Designing a minibinder for a Bacteroidales exonuclease

The target is an exonuclease from Bacteroidales, possibly a single domain of it: MTDFVAIDFETANTNLTSICAVGCVKVENGVITDRFYSLVKPVPNYFISRFTEIHGLSDKDVKGAPTFDALWPKLKEFIGELPLVAHNAPFDGGCLRSTLKYYGITQPENPFFLHP

The starting binder is: MTLKEYVKEVKSKYGFGFAVAFLMYVEYLKNGDDDDDDEELEKLGFTPEEIERVKREARRAVELLRQQ

Backbone model:
Amino acid sequence: MTDFVAIDFETANTNLTSICAVGCVKVENGVITDRFYSLVKPVPNYFISRFTEIHGLSDKDVKGAPTFDALWPKLKEFIGELPLVAHNAPFDGGCLRSTLKYYGITQPENPFFLHP
Amino acid sequence: MTLKEYVKEVKSKYGFGFAVAFLMYVEYLKNGDDDDDDEELEKLGFTPEEIERVKREARRAVELLRQQ
Repeated sequence: MTDFVAIDFETANTNLTSICAVGCVKVENGVITDRFYSLVKPVPNYFISRFTEIHGLSDKDVKGAPTFDALWPKLKEFIGELPLVAHNAPFDGGCLRSTLKYYGITQPENPFFLHP
Repeated sequence: MTLKEYVKEVKSKYGFGFAVAFLMYVEYLKNGDDDDDDEELEKLGFTPEEIERVKREARRAVELLRQQ
């Protein structure tokens, strides 16, 4: 597999819907061709100190950030038809699935693989 | 090396979700809680195989940091 989008979600709290940041790297023919990053207003919007210690984000950082439904069209366009790859596919897949379900958005058909 | 620095390396290598689970289990090991976090980790989307990897890394980290 030579073409994919690597994706990592960061969450504010233990709810899988609490995405507060998304980072993506597009890889085509073994090289990085594009990057995507956005802060996200989490649902629910509160931060557990332990999570902030890991990613450095708090409620101040996401004050002006889009909600995930507002972000999704741009992210979907960035991903296109490429497979998604994550270090922990069940976690990152769960974040995406749960958050899209929360907003009533159709799940993408893109395959989701574990990063080797 | 501090635990904080170790967690950042874990995040870089295994991703944010793994780093969260790792830190939760490190805290469990340090506190001697009689409940482990398997059910909580499963709620966060981890498979049993991933939970075992988290636990292995956490035990290694606790041992390494204790020897400093």

All structures and binding effects described here come from computation, not experiment.

What does G17R/V20F/G45N/E50Q do to the starting binder, our first parent sequence?

Result: The mutant is predicted to bind far more weakly, and no reliable complex emerges. In the parent's second helix, G17 grazes target F91 and V20 rests against target F51 and I54, so larger side chains may not fit. G45 and E50, both near target P90, change too, leaving the cause uncertain.

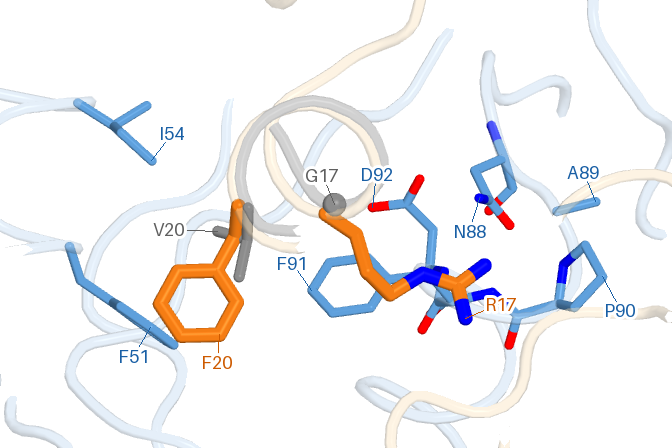
V20F and G17R on the parent's pose near target F51, I54 and F91, with old side chains gray, new ones orange and target residues blue. Throughout, dashed lines are the polar contacts of just the one model drawn; only those that persist from model to model count as bonds in the text.

How does E27D/D37I/G45N compare with the same parent?

Result: It is expected to be a stronger binder and becomes the parent sequence. Loop residue G45 only brushed target P90 and F91, whereas asparagine lies against target L16 and P90 and hydrogen-bonds to the P90 backbone, a plausible source of the gain. D27 keeps the salt bridge to target R50, and position 37 stays off the interface. Binder E50 also gains a hydrogen bond to target N88, while L44 loses target T14.

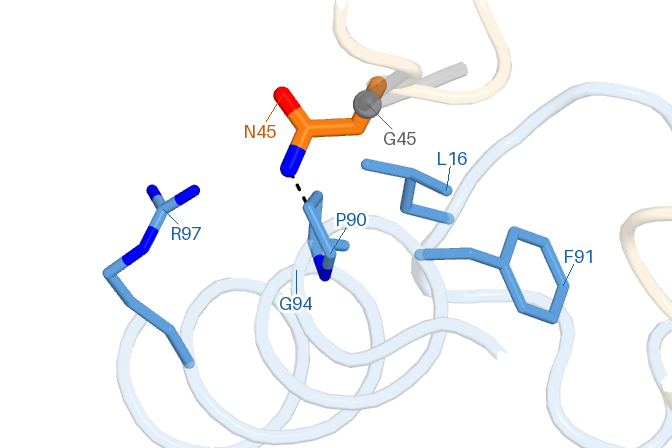
G45N beside target L16, P90 and F91.

What happens with A19L/T47I?

Result: This pair is expected to hurt greatly, leaving the binder's placement uncertain. A19, in the second helix, sits against target I54, and loop residue T47 skims target P90. Leucine suits a hydrophobic partner chemically, but there may be room for little more than alanine's methyl group.

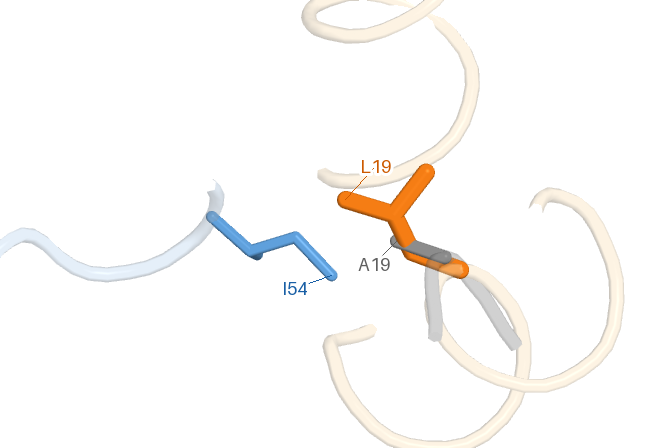
A19L beside target I54.

And if the binder carries Y14N/F16S/D27W/E50L?

Result: A much weaker binder is expected, with no dependable pose. The parent's F16 nestles among target E10, T11, F51, I54, H55 and F91, a space serine could hardly fill. Tryptophan cannot keep D27's salt bridge, nor leucine E50's hydrogen bond, while Y14 had only slight contact with target H87. Several losses may add up.

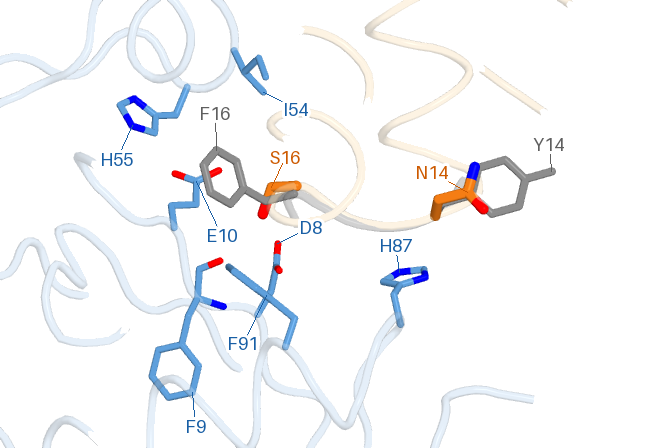
F16S and Y14N on the parent's pose, near target I54, H55, H87 and F91.

How does K11R/M24F/N45G fare?

Result: It is predicted to bind more weakly. In the first helix, R11 keeps lysine's salt bridge to target E10 and adds a hydrogen bond to the target I54 backbone. M24 hardly met target R50, while F24 reaches target T14 and F51. However, G45 gives up asparagine's hold on target L16 and P90, and binder L44 leaves target F91. Those losses may outweigh the new contacts.

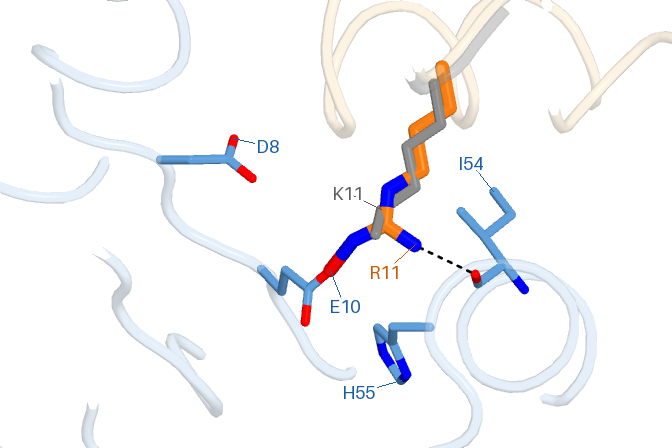
K11R with target D8, E10, I54 and H55.

What would you expect from K11A/K13I/E50K?

Result: Binding is predicted to be far weaker, and the model cannot place the binder with confidence. Alanine removes the charge that pairs K11 with target E10, along with the long chain lying against target I54. E50K replaces the acidic partner of target N88 with a basic one. K13 only grazed target H87, so its role is harder to judge.

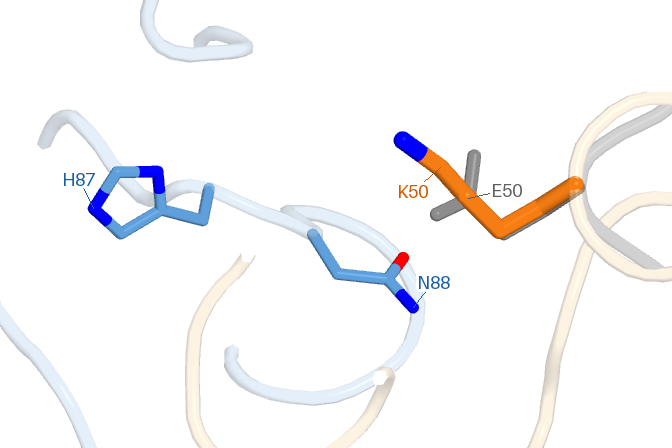
E50K near target H87 and N88.

Does M24Y/D27L/L44I help or hurt?

Result: It is expected to hurt badly, and no convincing complex forms. Leucine cannot balance the charge of target R50 as D27 does, which is one likely cost. The mutant also puts a large ring at position 24, near that arginine, and reshapes third-helix residue L44, which leaned on target F91.

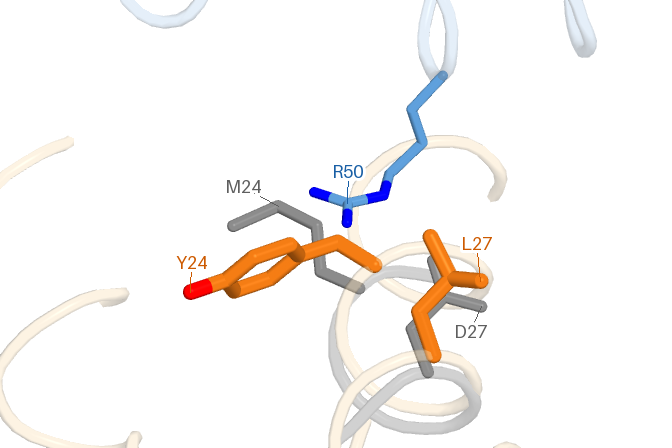
M24Y and D27L on the parent's pose beside target R50.

Where does S12L/K13R/M24Q/K43M leave the design?

Result: The mutant is expected to be a weaker binder. Positions 12 and 43 remain marginal, the former by target H87 and the latter by target T14 and L16. The backbone of R13 hydrogen-bonds to target H87, and Q24 settles against target R50, but binder E50 loses its bond to target N88. These small shifts do not clearly explain the decline.

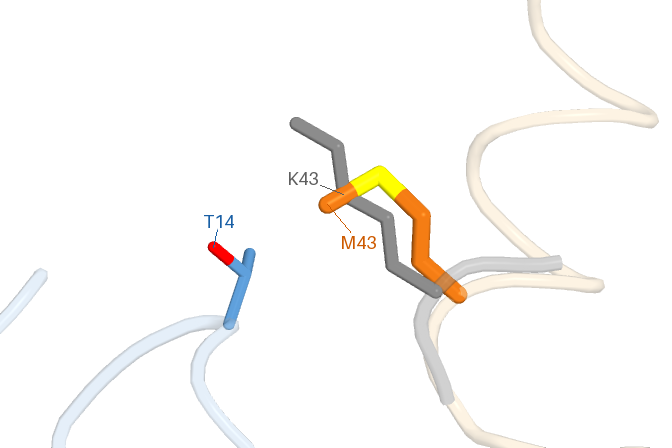
K43M beside target T14.

What is the effect of K11R/G17F/N45G?

Result: Far weaker binding is predicted, without a trustworthy pose. K11R and N45G appeared earlier in a mutant that still docked, which casts suspicion on G17F, although that mutant also had M24F. A phenyl ring may crowd target F91 where glycine just cleared it, and N45's bond to the target P90 backbone is gone too.

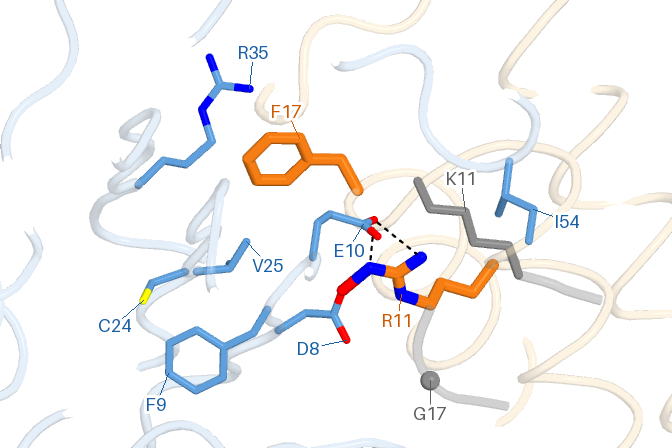
K11R and G17F with target residues including D8, F9, E10 and I54.

What about V7H/F16Y?

Result: This mutant is expected to be a much weaker binder, and its position on the target is unresolved. V7, in the first helix, offered target I54 a nonpolar surface, and histidine is larger and more polar. Tyrosine adds only a hydroxyl to F16, but the enclosed site around target F51, I54 and F91 may offer that group neither space nor a partner. Either mutation could be responsible.

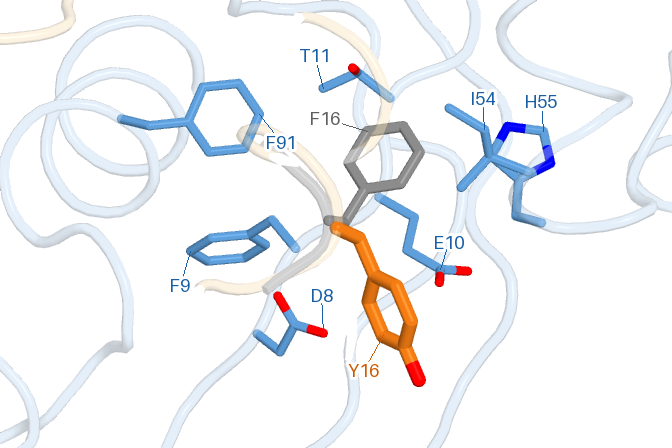
F16Y on the parent's pose among target E10, T11, I54, H55 and F91.

How does the third helix respond to E40I/L44M?

Result: The mutant is predicted to bind more tightly and takes over as the parent sequence. E40 had no lasting target contact, whereas I40 rests on target T14. Position 44 moves from target F91 to T14 and F51, perhaps because methionine is longer and more flexible than leucine. This nonpolar packing seems to outweigh the loss of binder E50's hydrogen bond to target N88.

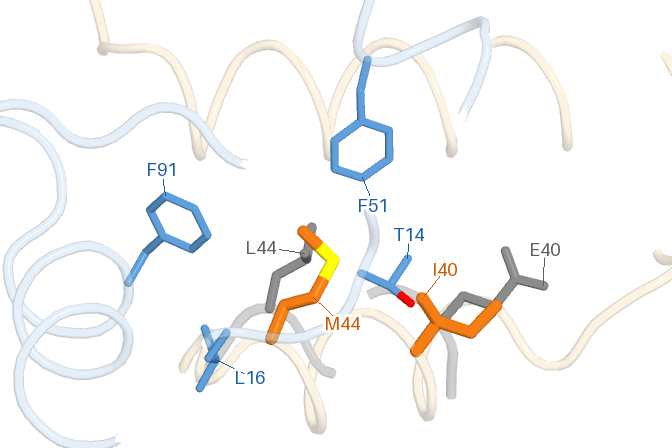
L44M and E40I with target T14, L16, F51 and F91.

What follows from G17A/A21G in the second helix?

Result: The pair is expected to hurt severely. A17 makes firmer contact with target F91 than glycine did, and position 21 has no steady target contact either way. Yet binder V7 loses target I54, and I40 and M44 lose target T14, which K43 picks up. Glycine at 21 may loosen the helix or its packing within the binder, disturbing contacts some distance away.

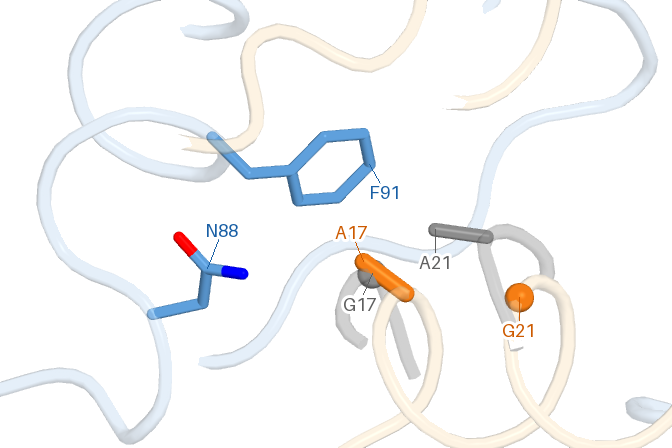
G17A and A21G with target N88 and F91.

How does the binder take to G17F/L23R?

Result: It is predicted to bind far more weakly, with no credible docking. Phenylalanine again occupies the apparently narrow gap by target F91. L23 lay against target R50 and I54, so arginine there would both replace a hydrophobic contact and bring two positive charges together.

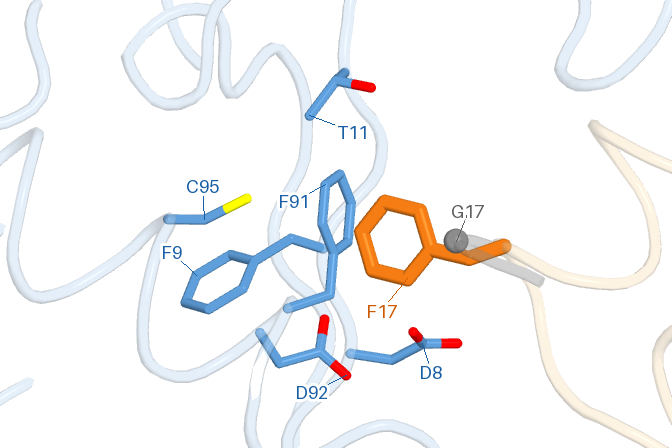
G17F among target F9, T11, F91 and D92.

What does G17A/D38E/E50L/V54A bring?

Result: A stronger binder is expected, and this mutant is the new parent sequence. A17 now meets target N88 and F91. In the fourth helix, E50 lay against target P90, and leucine settles on target N88 instead. Binder positions 38 and 54 stay off the interface, while K11 gains contact with target H55 and M24 with target R50. Alanine at 17 can thus be accommodated, which suggests that A21G drove the earlier decline, though no single mutation can claim this gain.

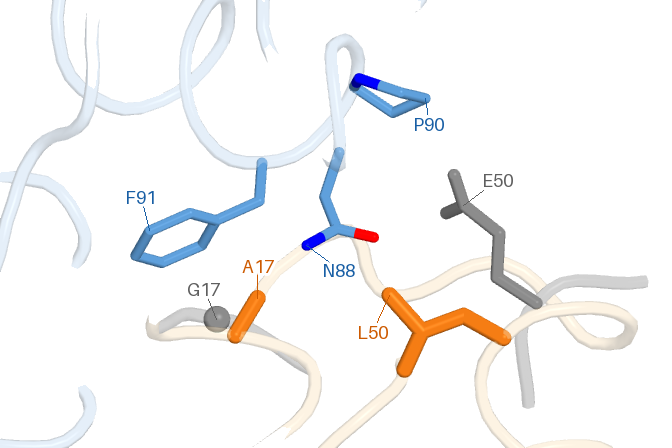
E50L and G17A with target N88, P90 and F91.

What becomes of binding with G15A/A19F/M24P/F46Y?

Result: It is predicted to weaken sharply, and the pose becomes unreliable. G15 sits in a loop close to target D8, H87 and N88, where even a methyl group may intrude. A19F again adds bulk against target I54. Proline is likely to distort the helix where M24 met target R50, and tyrosine adds a polar group to loop residue F46, which lay on target F91.

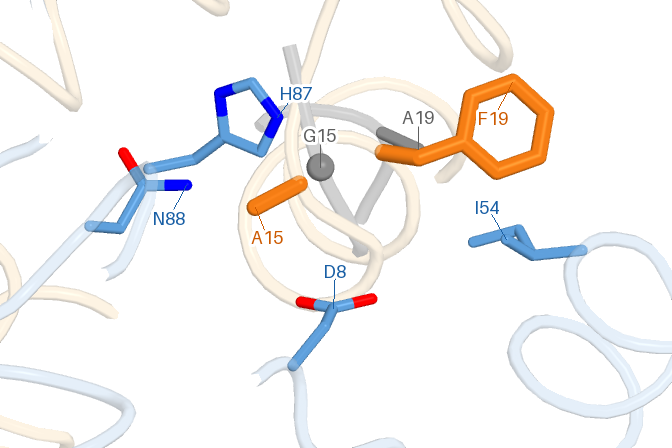
G15A and A19F on the parent's pose with target D8, I54, H87 and N88.

How does F46L/L50E compare with its parent?

Result: It is predicted to bind about as tightly, so the parent sequence stays. L46 gives up the ring's contact with target F91 and only skims target N88, while E50 trades leucine's packing on N88 for a hydrogen bond. Binder T47 leaves target P90, but K43 and the K13 backbone gain hydrogen bonds to target T14 and H87, respectively. Gains and losses appear to cancel.

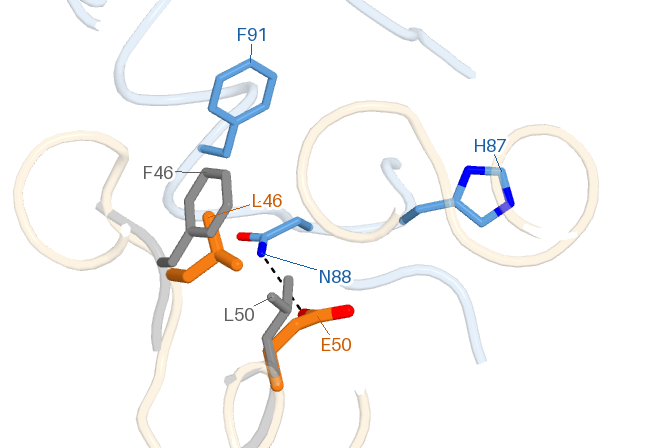
L50E and F46L with target H87, N88 and F91.

The best design carries G17A/E27D/D37I/D38E/E40I/L44M/G45N/E50L/V54A and is predicted to bind far more tightly than the starting binder, with a confidently modelled interface.

Its sequence is: MTLKEYVKEVKSKYGFAFAVAFLMYVDYLKNGDDDDIEEILEKMNFTPELIERAKREARRAVELLRQQ

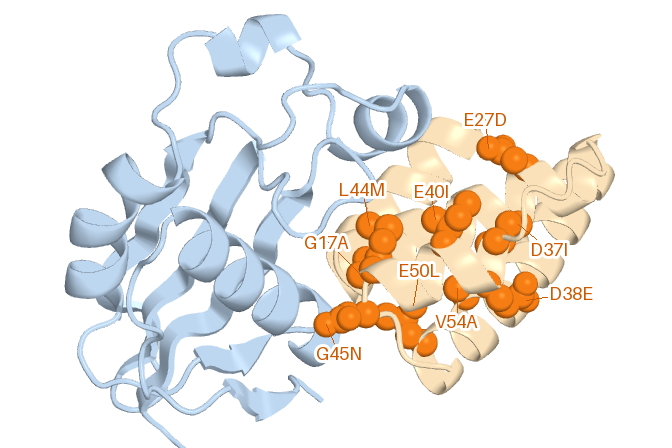
The whole final complex, with the target pale blue, the binder pale orange and side chains that differ from the start as orange spheres.

What does this target want from a binder? Since mutations always came in groups, the preferences at single positions are inferences. The predictions favor a hydrophobic center, with binder F16 among target F51, I54, H55 and F91, and binder V7, A19, V20 and L23 around target I54. They favor small residues where the chains come close: glycine at binder position 15, alanine or glycine at 17, and alanine at 19.

Around that center, they favor a positive charge at binder position 11 for target E10 and a negative one at 27 for target R50. Methionine at 44 suits target T14 and F51, and asparagine at 45 supplies a hydrogen bond to the target P90 backbone. Binder F46 with L50, or L46 with E50, serve about equally near target N88 and F91.

The predictions argue against bulk at binder positions 17, 19 and 20, serine or tyrosine at 16, arginine at 23, and losing the charges at 11 and 27. They also discourage glycine at 21 and proline at 24 within the second helix, even though position 21 makes no steady contact with the target.